Side-chain replacements in a minibinder against a putative DNA-binding protein

Target sequence: MTSLKILQNRFQKNILNNNSDIEKSILSSKNLSASEQMQIYQNSYSERIILAMMQDFPTLCDSIGESAFRSLVIDYLKEFPSTNFNLRYVGKNLGKFILQKDKSFIKFANLAKQEYAEIIQSQ

Starting binder, 73 residues: ESLKIYKKGGAEIIEIPLQEDGKRYVLVPVSRGNELYHFIAEPELVEKVIEKILENPDIYKNSLFIDPEKILQ

The two are predicted to dock like this:
Amino acid sequence: MTSLKILQNRFQKNILNNNSDIEKSILSSKNLSASEQMQIYQNSYSERIILAMMQDFPTLCDSIGESAFRSLVIDYLKEFPSTNFNLRYVGKNLGKFILQKDKSFIKFANLAKQEYAEIIQSQ
Amino acid sequence: ESLKIYKKGGAEIIEIPLQEDGKRYVLVPVSRGNELYHFIAEPELVEKVIEKILENPDIYKNSLFIDPEKILQ
Repeated sequence: MTSLKILQNRFQKNILNNNSDIEKSILSSKNLSASEQMQIYQNSYSERIILAMMQDFPTLCDSIGESAFRSLVIDYLKEFPSTNFNLRYVGKNLGKFILQKDKSFIKFANLAKQEYAEIIQSQ
Repeated sequence: ESLKIYKKGGAEIIEIPLQEDGKRYVLVPVSRGNELYHFIAEPELVEKVIEKILENPDIYKNSLFIDPEKILQ
């Protein structure tokens, strides 16, 4: 197995983790450590998904407020990271996640399930 | 080399320099609209892979990481 294929598999498996093994492959520079570069990558990744999910779940976002929605998405991505280049699928488990965190939030969980269903049907 | 962040063809591109077993690579997330692609390639191939991705984005359906060898055939 080539070094490139091994490297691709490691990054694909650990794309959002703060895994120190992945940081070892990042080449430090005078201005930015490997850890800082990993953080920049992960922050950029999460911000793009937050923006996509605000567009996909507008009623949920309006209902809980943008600040709470951003926090929700960050926590969600730690358990359900994106596995597809097309971000339309990233919110698949958001309703499940909301209910797992607090069963009293069933109305928000159902709203998330409804909004995800609308995304998938709109193709 | 150092991390680069720039825009090209309506996409935001990040280049993260890597080294594995003494050999140089680049991790390249590319985001445009509602899509986020990733690839790892040797530094000299990065620009050509980006051009191919931006030219024909639908070719790479359902892949989180794009294989540069397939795209550059």

The target was a putative DNA-binding domain-containing protein from unclassified Gammaproteobacteria, possibly just one domain of it. All structures and binding outcomes described here were predicted by computer rather than measured.

The site combined helical target residues, including Leu4, Leu7, Gln8, Phe11, Tyr41 and Tyr45, with loops around Ile26 and Phe85. The binder laid its strands across this surface. Its second strand made backbone hydrogen bonds with target Ser25 and Leu27, while its fourth strand and the preceding loop paired with target Phe85 and Leu87. Each variant was compared with the working design, meaning the best one so far.

1. The first variant changed binder leucine 18 to phenylalanine, and it was predicted to bind less strongly than the starting design. On the second strand, Leu18 had rested against target Leu7, Ser25 and Ile26. The ring kept those neighbors and reached target Phe11, but binder Pro17 and Arg24 lost their packing against target Leu27. The extra bulk may have disturbed the fit nearby.

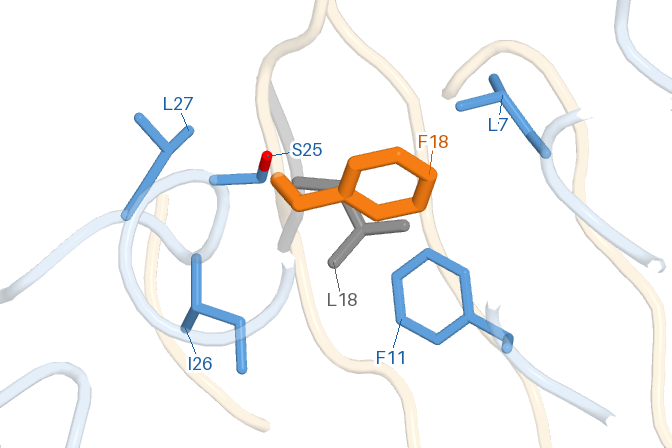
Leucine 18 to phenylalanine, with the old side chain in gray, the new one in orange, and target Leu7, Phe11, Ser25, Ile26 and Leu27 in blue. Here and below, any dashes link polar atoms that lie close in one sampled model; the text follows the consensus of the predictions, so the two can differ.

2. With isoleucine 16 to leucine, the modelled complex seemed far more loosely bound. Ile16, also on the second strand, had sat against target Ile26 and Tyr41. The variant could not be placed reliably, so no new contacts explained the loss. Since these side chains differ only in branching, shape probably mattered here.

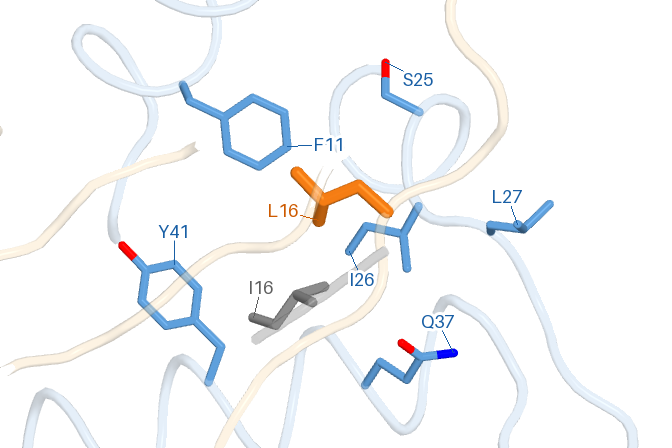
Isoleucine 16 to leucine, laid onto the earlier pose near target Ile26, Gln37 and Tyr41.

3. Changing leucine 3 to proline, isoleucine 5 to valine and leucine 18 to threonine seemed to hurt predicted binding badly. Binder positions 3, in a loop, and 5, on the first strand, both lost touch with target Ile40. Of leucine's target neighbors, the smaller, more polar Thr18 kept only Ile26. Thinner hydrophobic packing was a plausible cause, though no single replacement could be blamed.

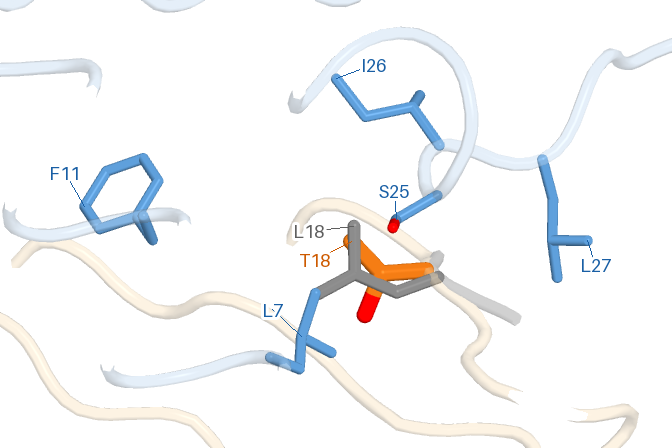
Leucine 18 to threonine, with target Leu7, Ser25 and Ile26.

4. The variant with isoleucine 14 to aspartate, glutamate 20 to leucine and phenylalanine 65 to methionine seemed, in the prediction, to bind less strongly than the working design. Glu20 on the second strand had formed a salt bridge with target Arg10 and a hydrogen bond with target Ser25, and leucine's side chain could supply neither. In its loop, Met65 traded target Phe11 for Gln8, while Asp14 found no stable partner. Any of these could have contributed.

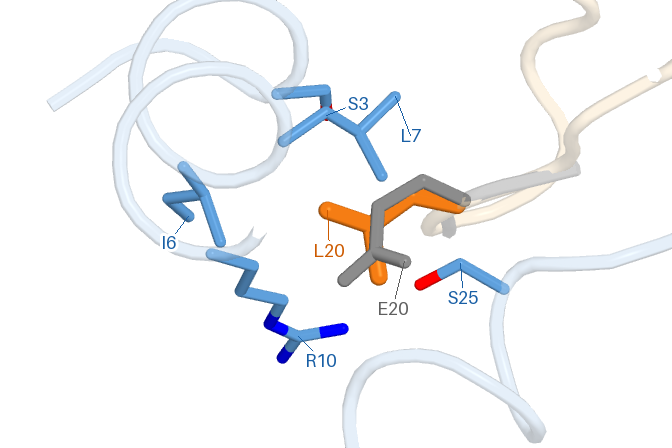
Glutamate 20 to leucine, with target Ser3, Ile6, Leu7, Arg10 and Ser25.

5. Leucine 18 to methionine was assessed next, and the computed effect was negligible. Methionine stayed against target Leu7 and Ser25 but let go of Ile26. A flexible hydrophobic side chain of similar size was apparently an adequate substitute. The working design kept leucine.

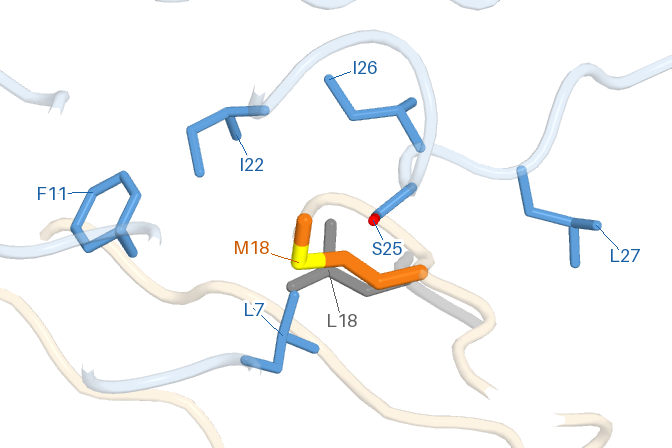
Leucine 18 to methionine, with target Leu7, Phe11, Ser25 and Ile26.

6. Modelling suggested that, upon changing leucine 18 to glutamine, glutamate 35 to leucine and leucine 36 to lysine, the binder lost much of its affinity. No dependable binding arrangement emerged. Leu36 on the fourth strand had lain against target Tyr45, so the variant put polar or charged groups at two packing positions, 18 and 36. That may have been costly, but the effects were not separated.

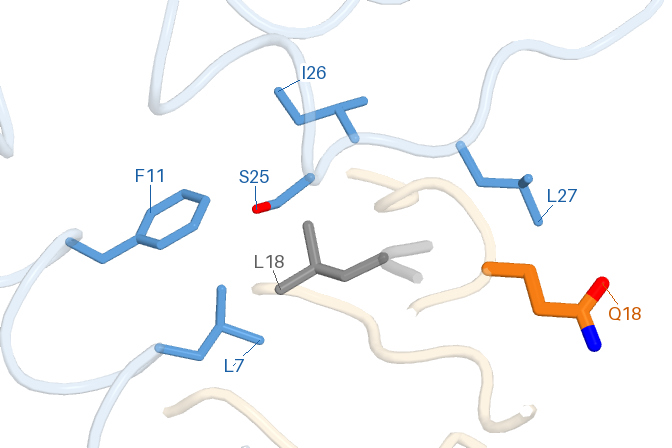
Leucine 18 to glutamine, superimposed on the earlier pose beside target Leu7, Ser25 and Ile26.

7. Another variant combined leucine 18 to tyrosine, glutamine 19 to histidine and phenylalanine 65 to leucine, and it was predicted to bind far less strongly than the working design. Tyr18 added a hydrogen bond to target Arg10, and His19 preserved the backbone pairing with target Ser25. Leu65, however, left target Phe11 and Gln12 for Gln8. Crowding at 18 or loss of the ring at 65 may have outweighed the added bonding.

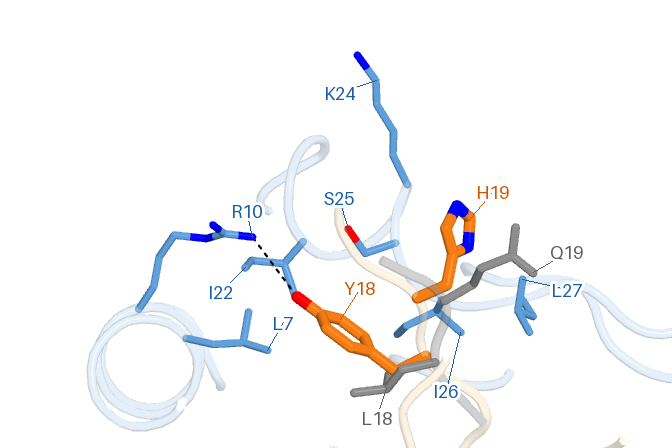
Leucine 18 to tyrosine and glutamine 19 to histidine, with target Arg10, Ser25, Ile26 and Leu27.

8. With leucine 3 to arginine, the predicted complex seemed more loosely bound. Leucine had touched target Gln37 and Ile40, whereas arginine touched only Ile40, and binder Ile16 lost its contact with target Ile26. A long, charged side chain perhaps covered this patch less well than a compact hydrophobic one.

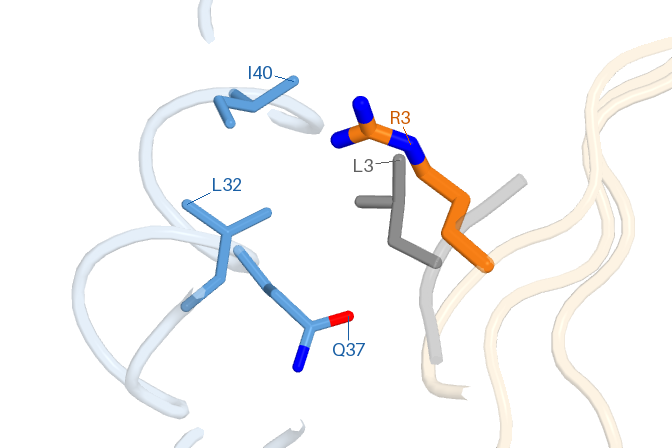
Leucine 3 to arginine, with target Leu32, Gln37 and Ile40.

9. Changing arginine 24 to glutamine seemed to do little to predicted binding. Arg24 on the third strand had leaned on target Leu27, which the shorter glutamine only grazed. That contact appeared dispensable, and the replacement was not carried forward.

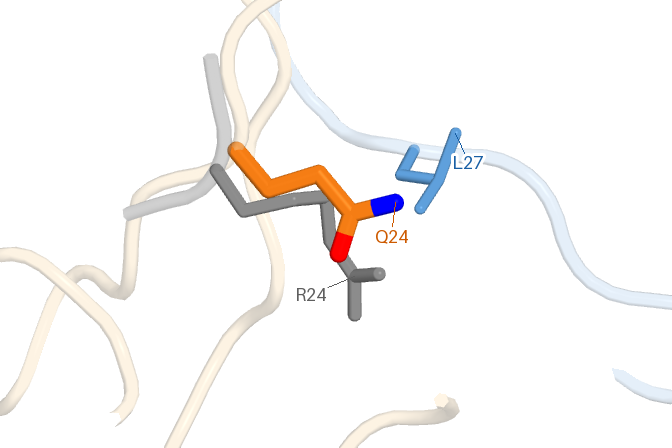
Arginine 24 to glutamine, beside target Leu27.

10. The variant with isoleucine 16 to leucine, leucine 18 to lysine and isoleucine 40 to aspartate was expected to bind far less strongly than the working design. It had no trustworthy placement. Ile40 on the fourth strand had nestled among target Leu4, Leu7, Gln8 and Phe11, where burying a charge would probably be costly. However, the replacement at 16 had already caused a large predicted loss alone, so the roles of the new charges remained unknown.

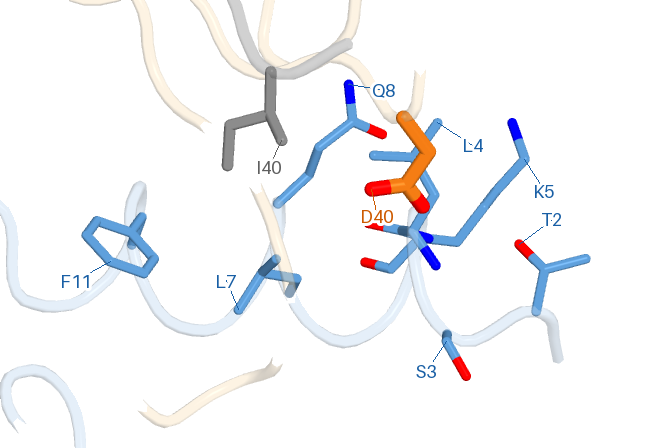
Isoleucine 40 to aspartate, laid onto the earlier pose among target Leu4, Leu7, Gln8 and Phe11.

11. Isoleucine 16 to tryptophan, aspartate 21 to asparagine and tyrosine 37 to glutamate were assessed together, and the computed verdict was strongly detrimental. Trp16 kept target Tyr41 but exchanged Ile26 for Gln37 and Ile40. Loop position 21 lost its hydrogen bond to target Ser3, while binder Glu37 still lay against target Phe85. A strict shape requirement at 16 would fit this result, without being established by it.

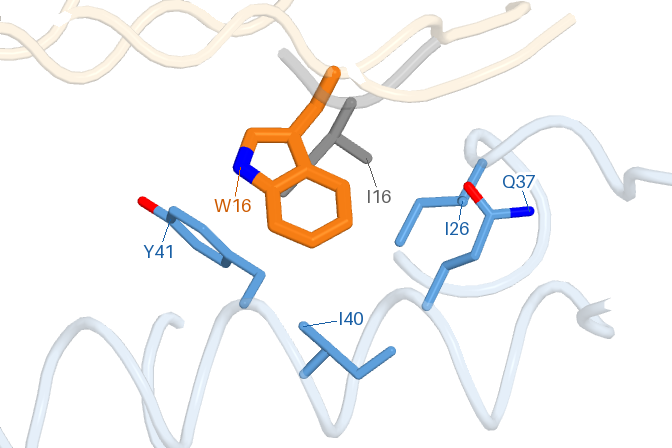
Isoleucine 16 to tryptophan, with target Ile26, Gln37, Ile40 and Tyr41.

12. Modelling suggested that, upon changing isoleucine 66 to tyrosine, the binder gained a great deal of affinity. This loop position had made no lasting target contact, but now its backbone hydrogen-bonded to target Gln8. Elsewhere, binder Leu36 picked up target Ile49 and Leu87, while contacts with target Ile15 were lost. The contacts did not show what the ring itself contributed, though it may have settled the loop in a more favorable position. This variant became the working design.

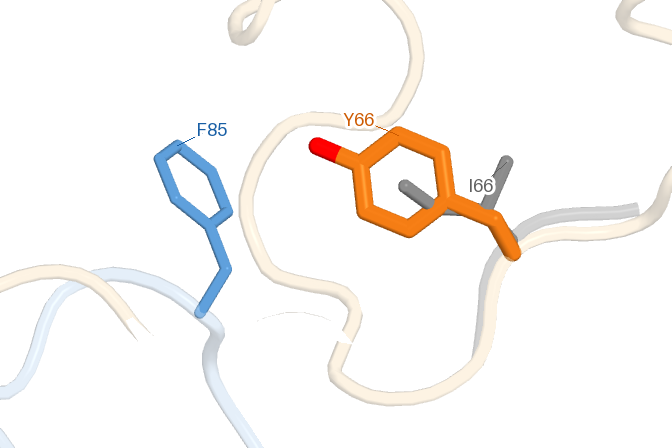
Isoleucine 66 to tyrosine, with target Phe85.

13. The next variant changed isoleucine 14 to leucine and was predicted to bind about as strongly as the new working design. On the second strand, Ile14 had only brushed target Ser44, whereas leucine rested on target Ile40. The added contact apparently offered little, and isoleucine stayed.

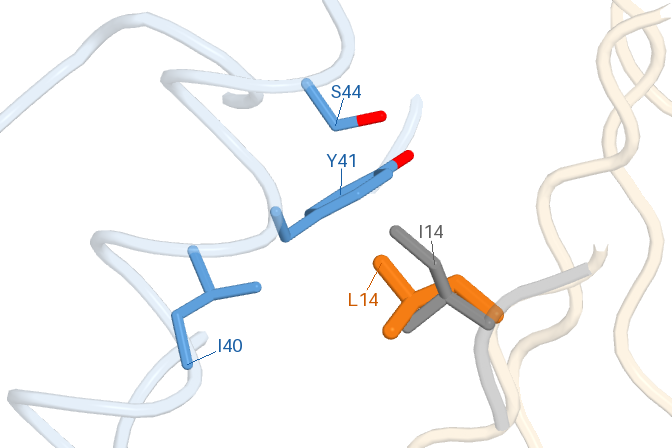
Isoleucine 14 to leucine, with target Ile40, Tyr41 and Ser44.

14. With glutamate 35 to lysine, the modelled complex seemed about as tightly bound. Both fourth-strand residues lay against target Phe85, and lysine also reached target Asn86, although some packing was lost elsewhere. Tolerance of the reversal suggested that the sign of the charge mattered little here. Glutamate was retained.

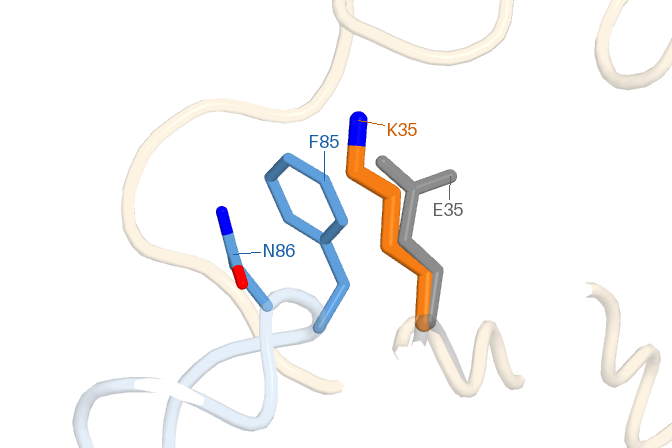
Glutamate 35 to lysine, with target Phe85 and Asn86.

15. Changing tyrosine 37 to phenylalanine seemed to leave predicted binding essentially unchanged. Either ring, projecting from the fourth strand, met target Phe85, so the hydroxyl was probably unnecessary. The working design kept tyrosine.

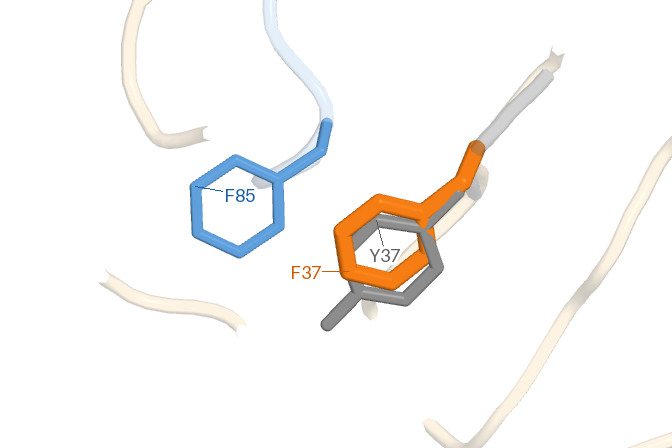
Tyrosine 37 to phenylalanine, beside target Phe85.

16. The variant with proline 29 to glutamine, histidine 38 to asparagine and isoleucine 40 to valine seemed, in the prediction, to bind more strongly than the working design. On the third strand, Gln29 kept proline's contact with target Tyr41 and added hydrogen bonds to that residue's backbone and to target Ser44. Asn38 on the fourth strand preserved the hydrogen bond to target Tyr41 but no longer packed against it. Val40 held target Leu4, Leu7 and Gln8 while giving up Phe11. The new hydrogen bonds offered a plausible explanation, but no replacement was tested alone. All three were carried forward.

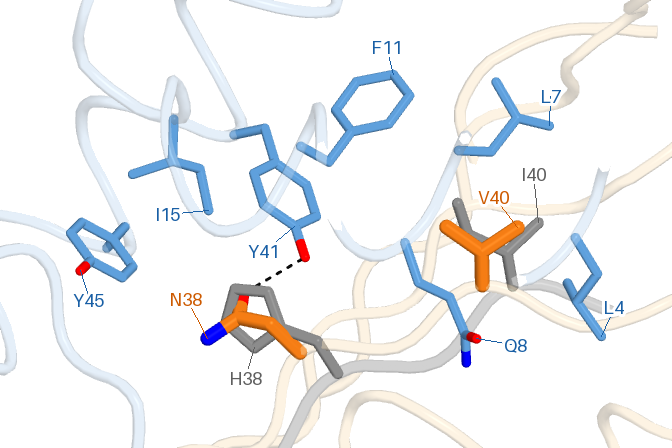
Isoleucine 40 to valine and histidine 38 to asparagine, with target Leu4, Leu7, Gln8, Phe11, Tyr41 and Tyr45.

The best design overall therefore carried Gln29, Asn38, Val40 and Tyr66. It was predicted to bind far more strongly than the starting design, and its interface was modelled with confidence.

Final binder: ESLKIYKKGGAEIIEIPLQEDGKRYVLVQVSRGNELYNFVAEPELVEKVIEKILENPDIYKNSLFYDPEKILQ

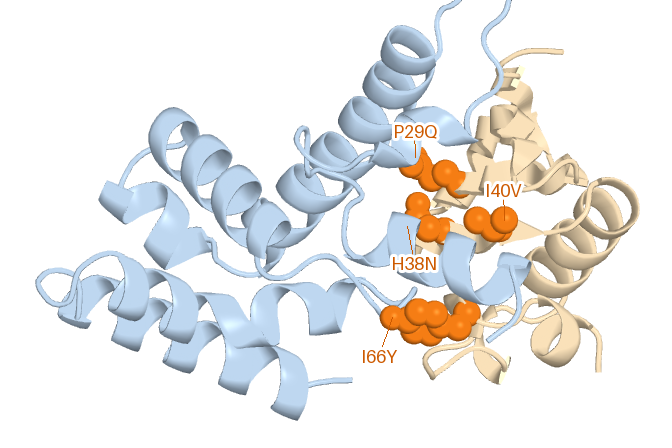
The whole final complex, with the target in pale blue, the binder in pale orange, and side chains that differ from the start as orange spheres.

For this target, the predictions favored a binder that paired its backbone with both target loops and placed well-fitting hydrophobic side chains between them. On the binder, that meant Leu3 against target Ile40, isoleucine at 16 against target Ile26 and Tyr41, and leucine or methionine at 18. The favored design also set Leu36 against target Tyr45, Ile49 and Leu87, an aromatic ring at 37 against target Phe85, and a branched hydrophobic residue at 40 against target Leu4 and Leu7.

Tyrosine at binder position 66 gave the clearest predicted gain, and Gln29, Asn38 and Val40 helped as a set. Binder positions 14, 24 and 35 tolerated the single replacements tried. The predictions argued against leucine at 16, phenylalanine at 18 and arginine at 3. With less certainty, because the replacements came in groups, they also disfavored polar or charged residues at 18, 36 and 40, and the loss of binder Glu20 or Phe65.